# Side-chain edits in a minibinder against a GIY-YIG domain-containing protein

The target was a GIY-YIG domain-containing protein from Candidatus Nitrosotenuis uzonensis, or possibly one domain of it.

Target sequence: MSTELAWSDWLDFSQEQISMVPESSGVYMMHAAMKILYIGGSSNIKGSVSELASKECTCNAKRFKYAKTADYKQEAGRLIQEYKQKHGGSMPICM

Starting 65-residue minibinder: SNSDVTIEEYEKVEKEAYEVAKKKGKLEEFKKKAKERVDRFWKNDDYDASGPMVNFYRKEIKKLR

The predicted pose of the binder on its target:
């Protein structure tokens, strides 16, 4: 039995879809070209995803998904470690 | 695995594949095939399918021309 996050579907990285993201604590990730670009967590996932849409590197994302969780720091750390294990210790491109 | 596939290269090949499929009247069939591969990738996720997808697109371009 492992920790289960209730992920949204992959959403378009657009203002319309971002506007529907809750202002809750949680984790998120985004991709372009079938590559994960960024994995993160914050106390306000809508705010964080909105900010990343305007930042260098992450502004190139095409899709994102999120999951609400109060334990966002631990969950984000776990997701990043899982990524690194599958990619030879490398971080996602935008991190 | 396919660390040398850049976002720019991926998008160029993807665009070409869609354009070729559209010109050959195969766009909907091509979209279905592409979606099935994308869905399979995310179901089994390694967090990077850029290489396999570029290979898929290149094979489709060759087949359709």
């Amino acid at each position: 039995m492992s920790t289960e996050l209730a992920w949204s579907d992959w959403l378009d990285f657009s203002q319309e879809q971002i506007s529907m993201v809750p202002e809750s604590s949680g984790v998120y990730m985004m991709h372009a070209a079938m590559k994960i670009l960024y994995i993160g967590g914050s106390s306000n996932i809508k705010g964080s995803v909105s900010e990343l849409a305007s930042k260098e590197c992450t502004c190139n994302a095409k899709r994102f998904k999120y999951a609400k969780t109060a334990d966002y720091k631990q969950e984000a750390g776990r997701l990043i470690q899982e990524y690194k294990q599958k990619h030879g210790g490398s971080m996602p491109i935008c991190m | 695995s396919n660390s040398d596939v850049t976002i720019e290269e991926y998008e160029k090949v993807e665009k070409e594949a869609y354009e070729v499929a559209k010109k050959k009247g195969k766009l909907e069939e091509f979209k279905k095939k592409a979606k099935e591969r994308v869905d399979r990738f995310w179901k089994n996720d390694d967090y990077d399918a850029s290489g396999p997808m570029v290979n898929f697109y290149r094979k489709e371009i060759k087949k359709l021309r």

The site centred on the target's Ala33, Met34, Lys35 and Ile36, with Trp10, His31 and the helix bearing Glu82 and Tyr83 nearby. All structures were computed, so every binding effect is a prediction rather than a measurement. Each mutant was built from, and compared with, the best design so far, and only improvements were carried forward.

## Valine in place of Ala49

The binder's loop residue Ala49 rested against target Met34, their backbones hydrogen-bonded. Valine here was predicted to be affinity-reducing. Both interactions survived and binder Tyr47 reached target Met29, so the contacts did not explain the loss.

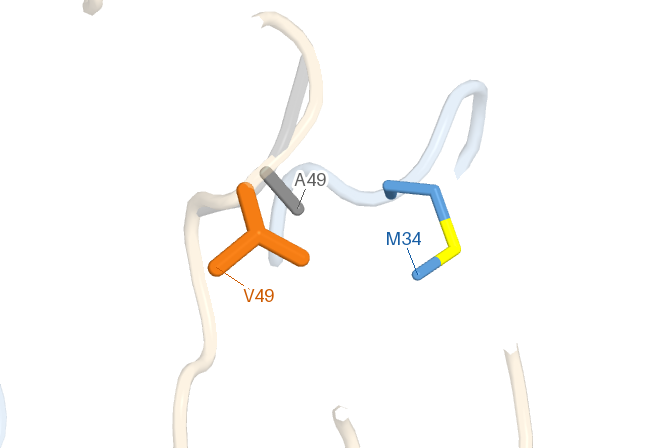
Valine in place of Ala49 beside target Met34, with the old side chain gray, the new one orange and the target blue. Throughout, dashed lines are the polar contacts of just the one model drawn; only those that persist from model to model count as bonds in the text.

## Phenylalanine in place of Asp46

Asp46, in the same loop, had no steady target contact. With phenylalanine, the modeled complex seemed more tightly bound, and the edit was kept. The ring found no steady partner either, although binder Tyr47 gained target Met29, leaving the cause unclear.

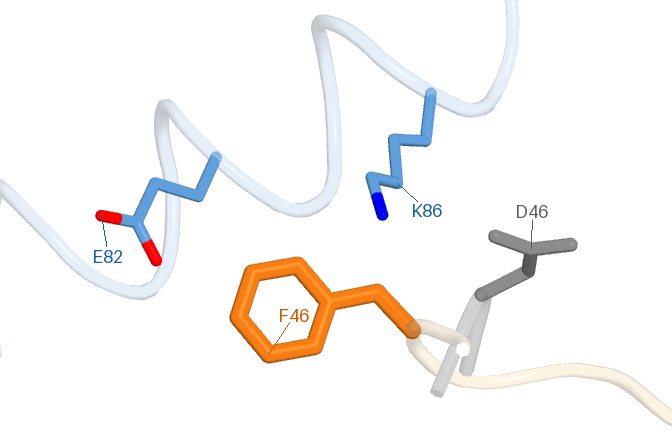
Phenylalanine in place of Asp46, with target Glu82 and Lys86.

## Tyrosine in place of Ile7

Ile7, in the binder's first helix, touched target Ala33. Modeling suggested that with tyrosine the binder lost affinity. The ring added target Lys35 and Leu37, so wider contact alone was evidently insufficient.

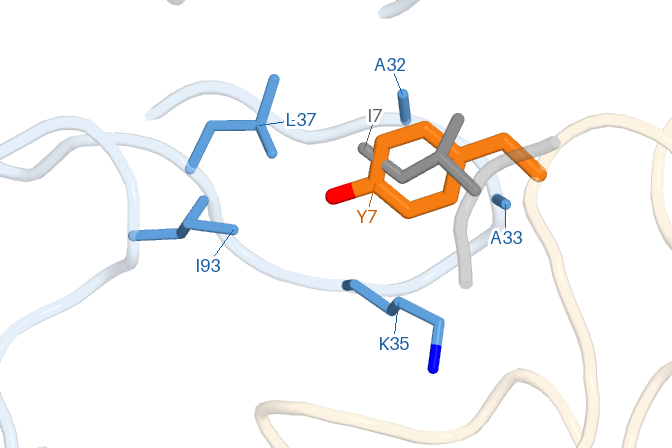
Tyrosine in place of Ile7, with target Ala33, Lys35 and Leu37.

## Methionine in place of Trp42

Trp42, in the second helix, lay against target Trp10, His31, Met34 and Ile36. All told, the methionine mutant was predicted to bind more strongly, and it became the best design so far.

Met42 touched target Trp10, His31 and Arg63, and the pose shifted. Binder Ile7 reached target Leu37, and binder Asp45 formed a salt bridge with target Lys65. Binder Phe46 took over target Met29 from its neighbour Tyr47, which also left target Ile36. The flexible side chain may have let the binder settle differently.

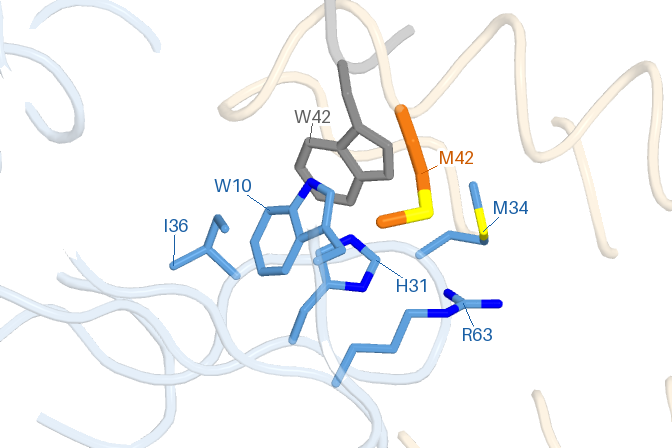
Methionine in place of Trp42, with target Trp10, His31 and Arg63.

## Threonine in place of Ile7, valine in place of Met42, alanine in place of Met53

Ile7 touched target Ala33, Leu37 and Ile93; Met42 met target Trp10, His31 and Arg63; and Met53, in the third helix, met target Met34. Together, the edits strongly disfavored predicted binding. Thr7 kept only Ala33 and Val42 only Trp10, while Ala53 still reached Met34. Shorter side chains probably sacrificed packing, though no single edit could be blamed.

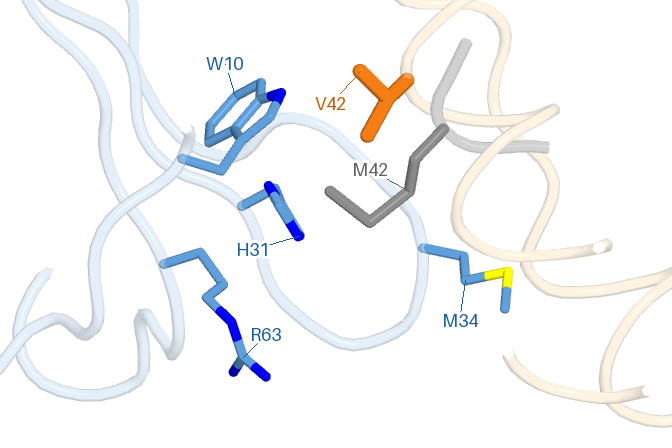
Valine in place of Met42, with target Trp10, His31 and Arg63.

## Glutamine in place of Val5, tryptophan in place of Phe46, valine in place of Ala49

Val5 and Ala49 made backbone hydrogen bonds to target Lys35 and Met34, respectively. Phe46 by now sat among target Met29, Ile36, Ile39, Glu82, Tyr83 and Lys86, its backbone bonded to His87. The combination was predicted to be sharply affinity-reducing. The pose shifted, and Gln5 and Trp46 held no steady contacts, whereas Val49 kept Met34. Tryptophan may have been too large for the pocket, but it was not tested alone.

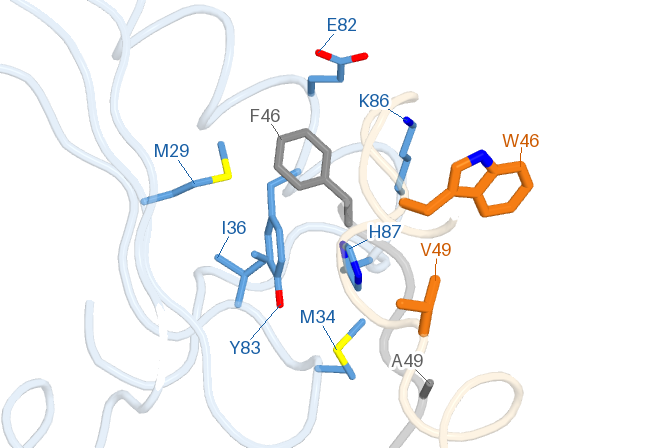
Tryptophan in place of Phe46 and valine in place of Ala49, with target Met29, Met34 and Tyr83.

## Phenylalanine in place of Tyr10, leucine in place of Val20, proline in place of Asp45

In the binder's first helix, Tyr10 touched target Ala33 and Met34, while Val20 had no steady partner. Asp45 paired with target Lys65. With these edits, the modeled complex seemed more tightly bound, and all three were kept.

Phe10 retained its partners and Leu20 gained none. Pro45 traded the salt bridge for packing against target Trp10 and Ile36, and the backbone of binder Met42 bonded to that tryptophan. Proline may have stiffened the loop against a nonpolar surface, although its contribution was not isolated.

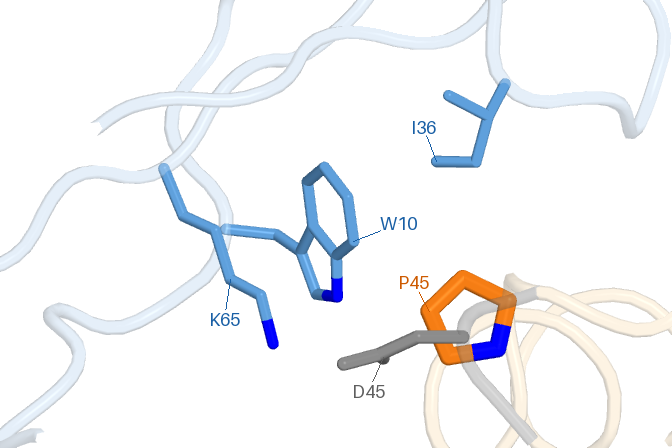
Proline in place of Asp45, with target Trp10, Ile36 and Lys65.

## Leucine in place of Ile7

Ile7 now contacted target Ala33, Leu37, Asn60 and Ile93. Modeling suggested that with leucine the binder roughly retained its affinity. Leu7 lost Ala33, and binder Glu11 lost its salt bridge to target Lys62, but a similarly sized aliphatic group apparently sufficed. Isoleucine stayed.

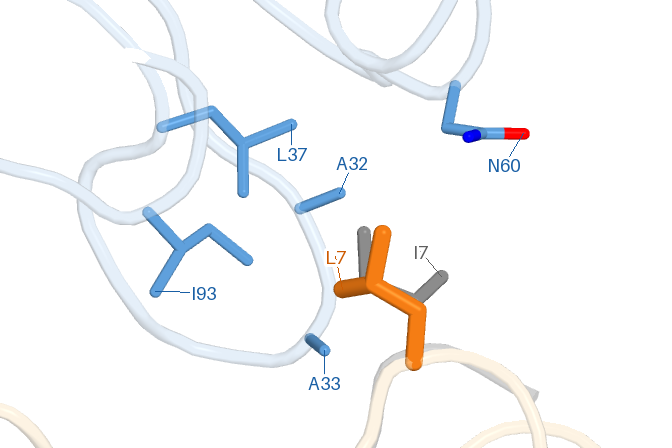
Leucine in place of Ile7, with target Leu37, Asn60 and Ile93.

## Leucine in place of Ile7, threonine in place of Phe41, valine in place of Ser50

Ile7 occupied that same patch, second-helix Phe41 lay against target His31, Met34 and Lys35, and Ser50 hydrogen-bonded to the backbone of target Ala33. Overall, this mutant was predicted to bind far more weakly. It could not be placed reliably, so its contacts were unknown. Since leucine alone had been tolerated, the lost ring or hydroxyl was the likelier cause.

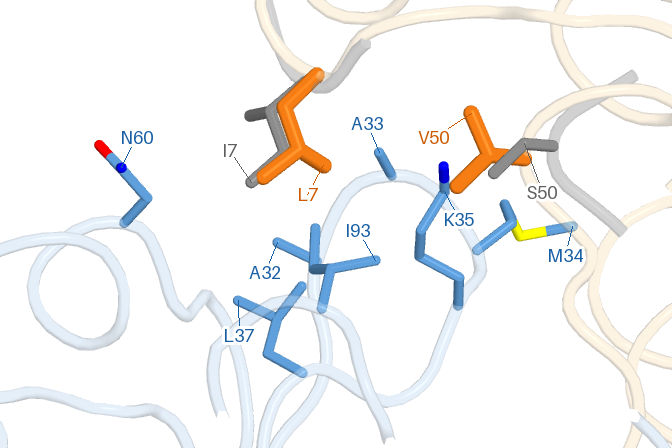
Leucine in place of Ile7 and valine in place of Ser50, overlaid on the earlier pose, with target Ala33 and Leu37.

## Leucine in place of Phe41

Phe41 spanned target His31, Met34 and Lys35. Leucine at this position strongly disfavored binding in the model. It kept only Met34, and contacts elsewhere with target Leu37, Lys62 and Arg63 were lost. The broad, flat ring probably helped seat the wider interface.

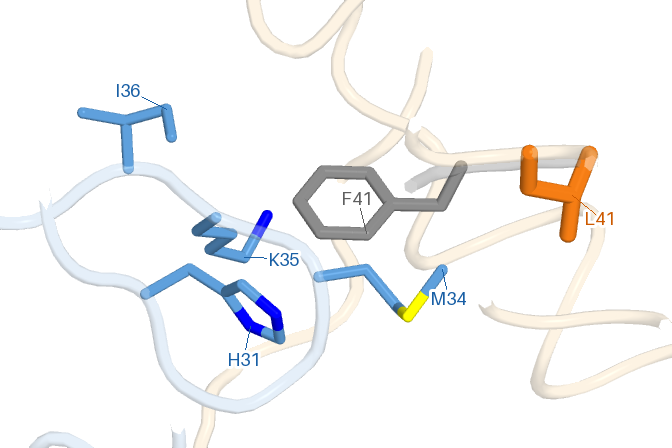
Leucine in place of Phe41, with target His31, Met34 and Lys35.

## Glutamine in place of Glu11, arginine in place of Ala49, serine in place of Met53

Glu11 paired with target Lys62, while Ala49 and Met53 touched target Met34. These edits were computed to be markedly affinity-reducing. Ser53 kept its contact, but Gln11 and Arg49 only grazed their partners. Losing the salt bridge and the backbone bond at position 49 may both have mattered.

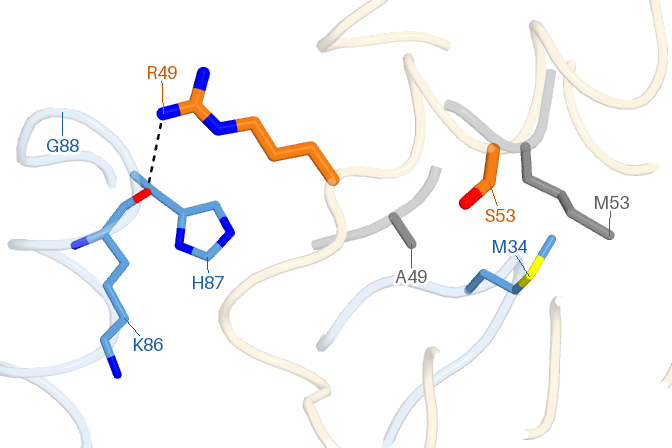
Arginine in place of Ala49 and serine in place of Met53, with target Met34 and the old binder overlaid on the new pose.

## Isoleucine in place of Pro45

Pro45 rested on target Trp10 and Ile36. With isoleucine, the modeled complex seemed much more loosely bound. Ile45 exchanged Trp10 for target Met29, which binder Phe46 lost, and binder Met42 left target Arg63. This suggested that proline's shape mattered beyond its hydrophobicity.

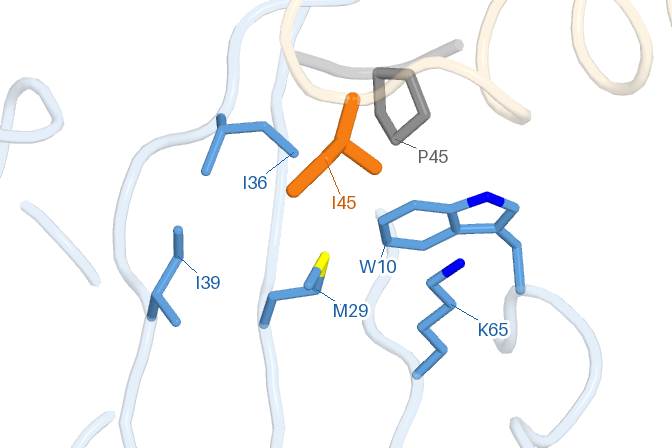
Isoleucine in place of Pro45, with target Trp10, Met29 and Ile36.

## Histidine in place of Phe46

Phe46 filled its pocket, which now included target Leu79. Modeling suggested that with histidine the binder lost much of its affinity. It adopted a different pose, with His46 merely brushing target Lys62. A smaller, more polar ring probably could not anchor the loop in this largely nonpolar pocket.

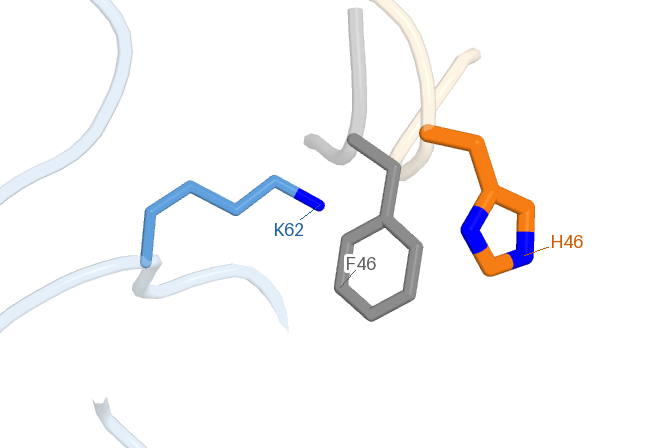
Histidine in place of Phe46, with target Lys62 and the old binder overlaid on the new pose.

## Glutamate in place of Val5, threonine in place of Phe41, phenylalanine in place of Met42

Val5 bonded to target Lys35, Phe41 covered target His31, Met34 and Lys35, and Met42 met target Trp10, His31 and Arg63. All told, the mutant was expected to bind far more weakly. Glu5 and Thr41 lacked steady contacts. Phe42 gained target Met34 and Ile36 but lost Arg63 and the backbone bond to Trp10. Removing the ring at position 41, already costly alone, plausibly contributed.

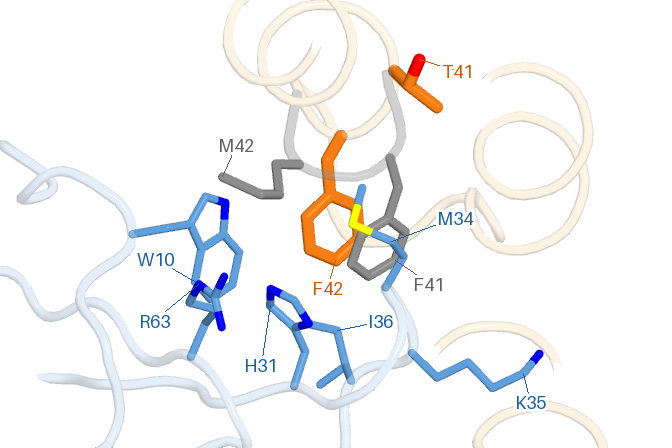
Phenylalanine in place of Met42 and threonine in place of Phe41, with target Trp10, His31 and Met34.

## Glutamine in place of Arg37, phenylalanine in place of Met42, tryptophan in place of Tyr47

Binder Arg37 grazed target Met34, Met42 held the partners just described, and Tyr47 no longer had a steady contact. The three edits heavily disfavored predicted binding. Gln37 had no steady partner, and Trp47 only skimmed target Met34 and His87. Phe42 again reproduced the original tryptophan's contacts and missed target Arg63, a possible but unisolated cause.

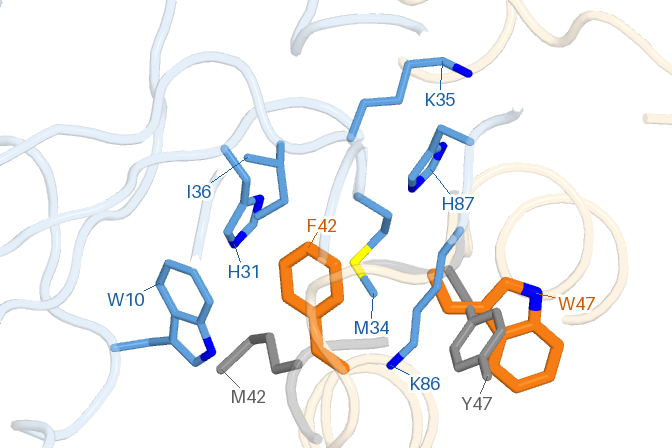
Phenylalanine in place of Met42 and tryptophan in place of Tyr47, with target Trp10, Met34 and His87.

## Tyrosine in place of Phe10, serine in place of Val38, glutamate in place of Met53

All three binder residues touched target Met34, and Phe10 also met target Ala33. The set was predicted to be roughly affinity-neutral and was not kept. Tyr10 and Glu53 preserved their contacts, while Ser38 scarcely reached Met34. These positions appeared to tolerate polar groups, at least together.

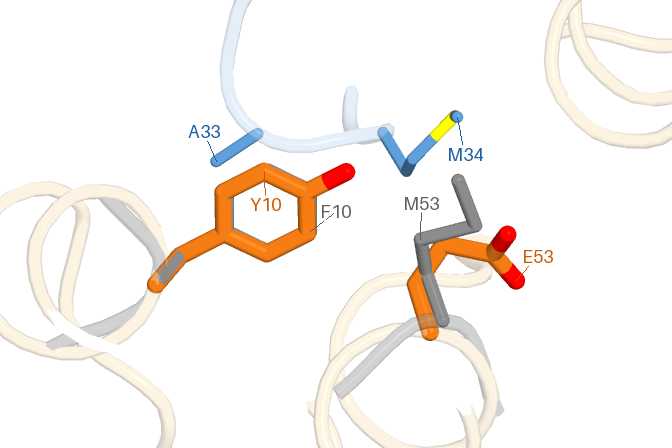
Tyrosine in place of Phe10 and glutamate in place of Met53, with target Ala33 and Met34.

## Glycine in place of Ser3, glutamine in place of Phe46, leucine in place of Ala49

Ser3 brushed target Lys35, Phe46 occupied its pocket, and Ala49 held target Met34. With these edits, the computed complex seemed far more loosely bound. Gly3 made no steady contact, and Leu49 kept Met34. Gln46 retained only target Glu82, Tyr83 and His87, so lost nonpolar packing was a likely contributor.

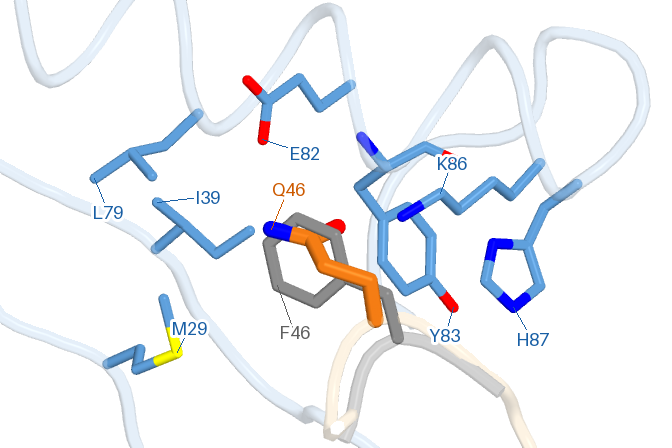
Glutamine in place of Phe46, with target Met29, Glu82, Tyr83 and His87.

## Tyrosine in place of Met42

Met42 lay against target Trp10, His31 and Arg63. Modeling suggested that with tyrosine the binder retained about the same affinity, so methionine stayed. Tyr42 preserved the first two contacts and the backbone bond to Trp10, and hydrogen-bonded to Arg63. A ring thus seemed acceptable when it could engage this arginine.

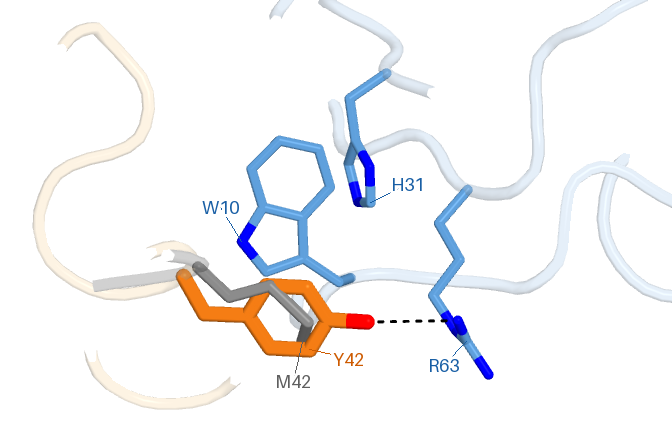
Tyrosine in place of Met42, with target Trp10, His31 and Arg63.

## Valine in place of Met53

Met53 leaned on target Met34. On balance, the valine mutant was predicted to bind much as before, and it was not kept. Val53 still reached Met34, although binder Ala49 stopped packing there, suggesting that position 53 did not need a long side chain.

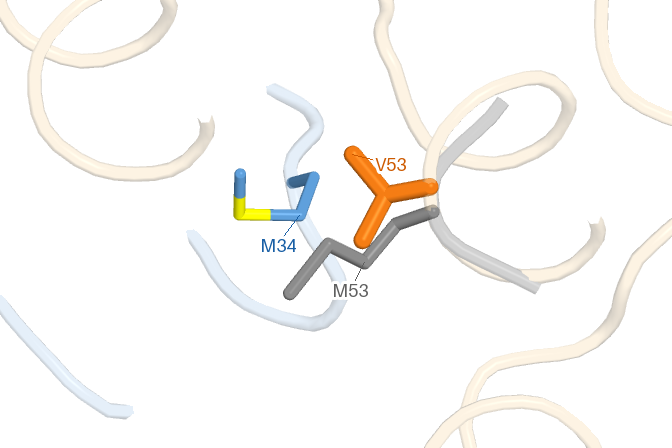
Valine in place of Met53, with target Met34.

## The final design and what the predictions favor

The best design overall was predicted to bind far better than the start. It carried phenylalanine in place of Tyr10 and Asp46, leucine in place of Val20, methionine in place of Trp42 and proline in place of Asp45.

Final sequence: SNSDVTIEEFEKVEKEAYELAKKKGKLEEFKKKAKERVDRFMKNPFYDASGPMVNFYRKEIKKLR

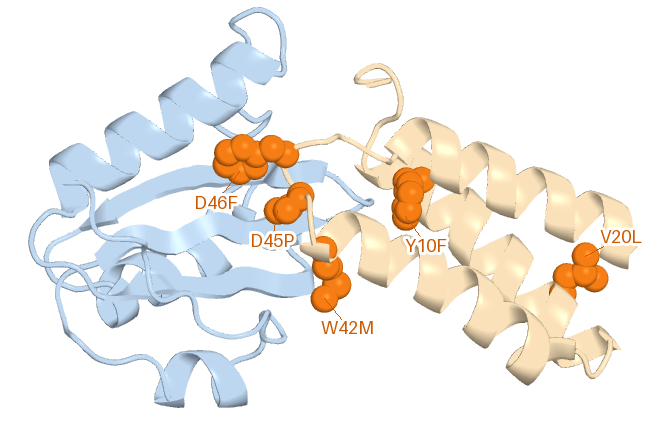
The final complex, with the target pale blue, the binder pale orange and the changed side chains as orange spheres.

In its confidently modeled interface, the binder surrounded target Met34 and gripped the neighbouring patches. The predictions favor phenylalanine at binder position 46, in the pocket lined by target Met29, Ile36, Ile39, Leu79 and Tyr83. They also favor proline at 45, against target Trp10 and Ile36, and phenylalanine at 41, across target His31, Met34 and Lys35. Position 42 suits methionine or tyrosine, reaching target Trp10 and Arg63, while position 7 suits isoleucine or leucine near target Leu37 and Ile93. Alanine is preferred at 49, where the backbone bonds to target Met34. The polar links from binder Val5, Glu11 and Ser50 may help, but these residues were never edited alone.

Binder positions 10, 38 and 53 appear more forgiving. The predictions argue against histidine at 46, isoleucine at 45, leucine at 41, tryptophan at 42, tyrosine at 7 and valine at 49. Most of these are hydrophobic, so the target seems to want a particular shape at each anchor as well as nonpolar surface.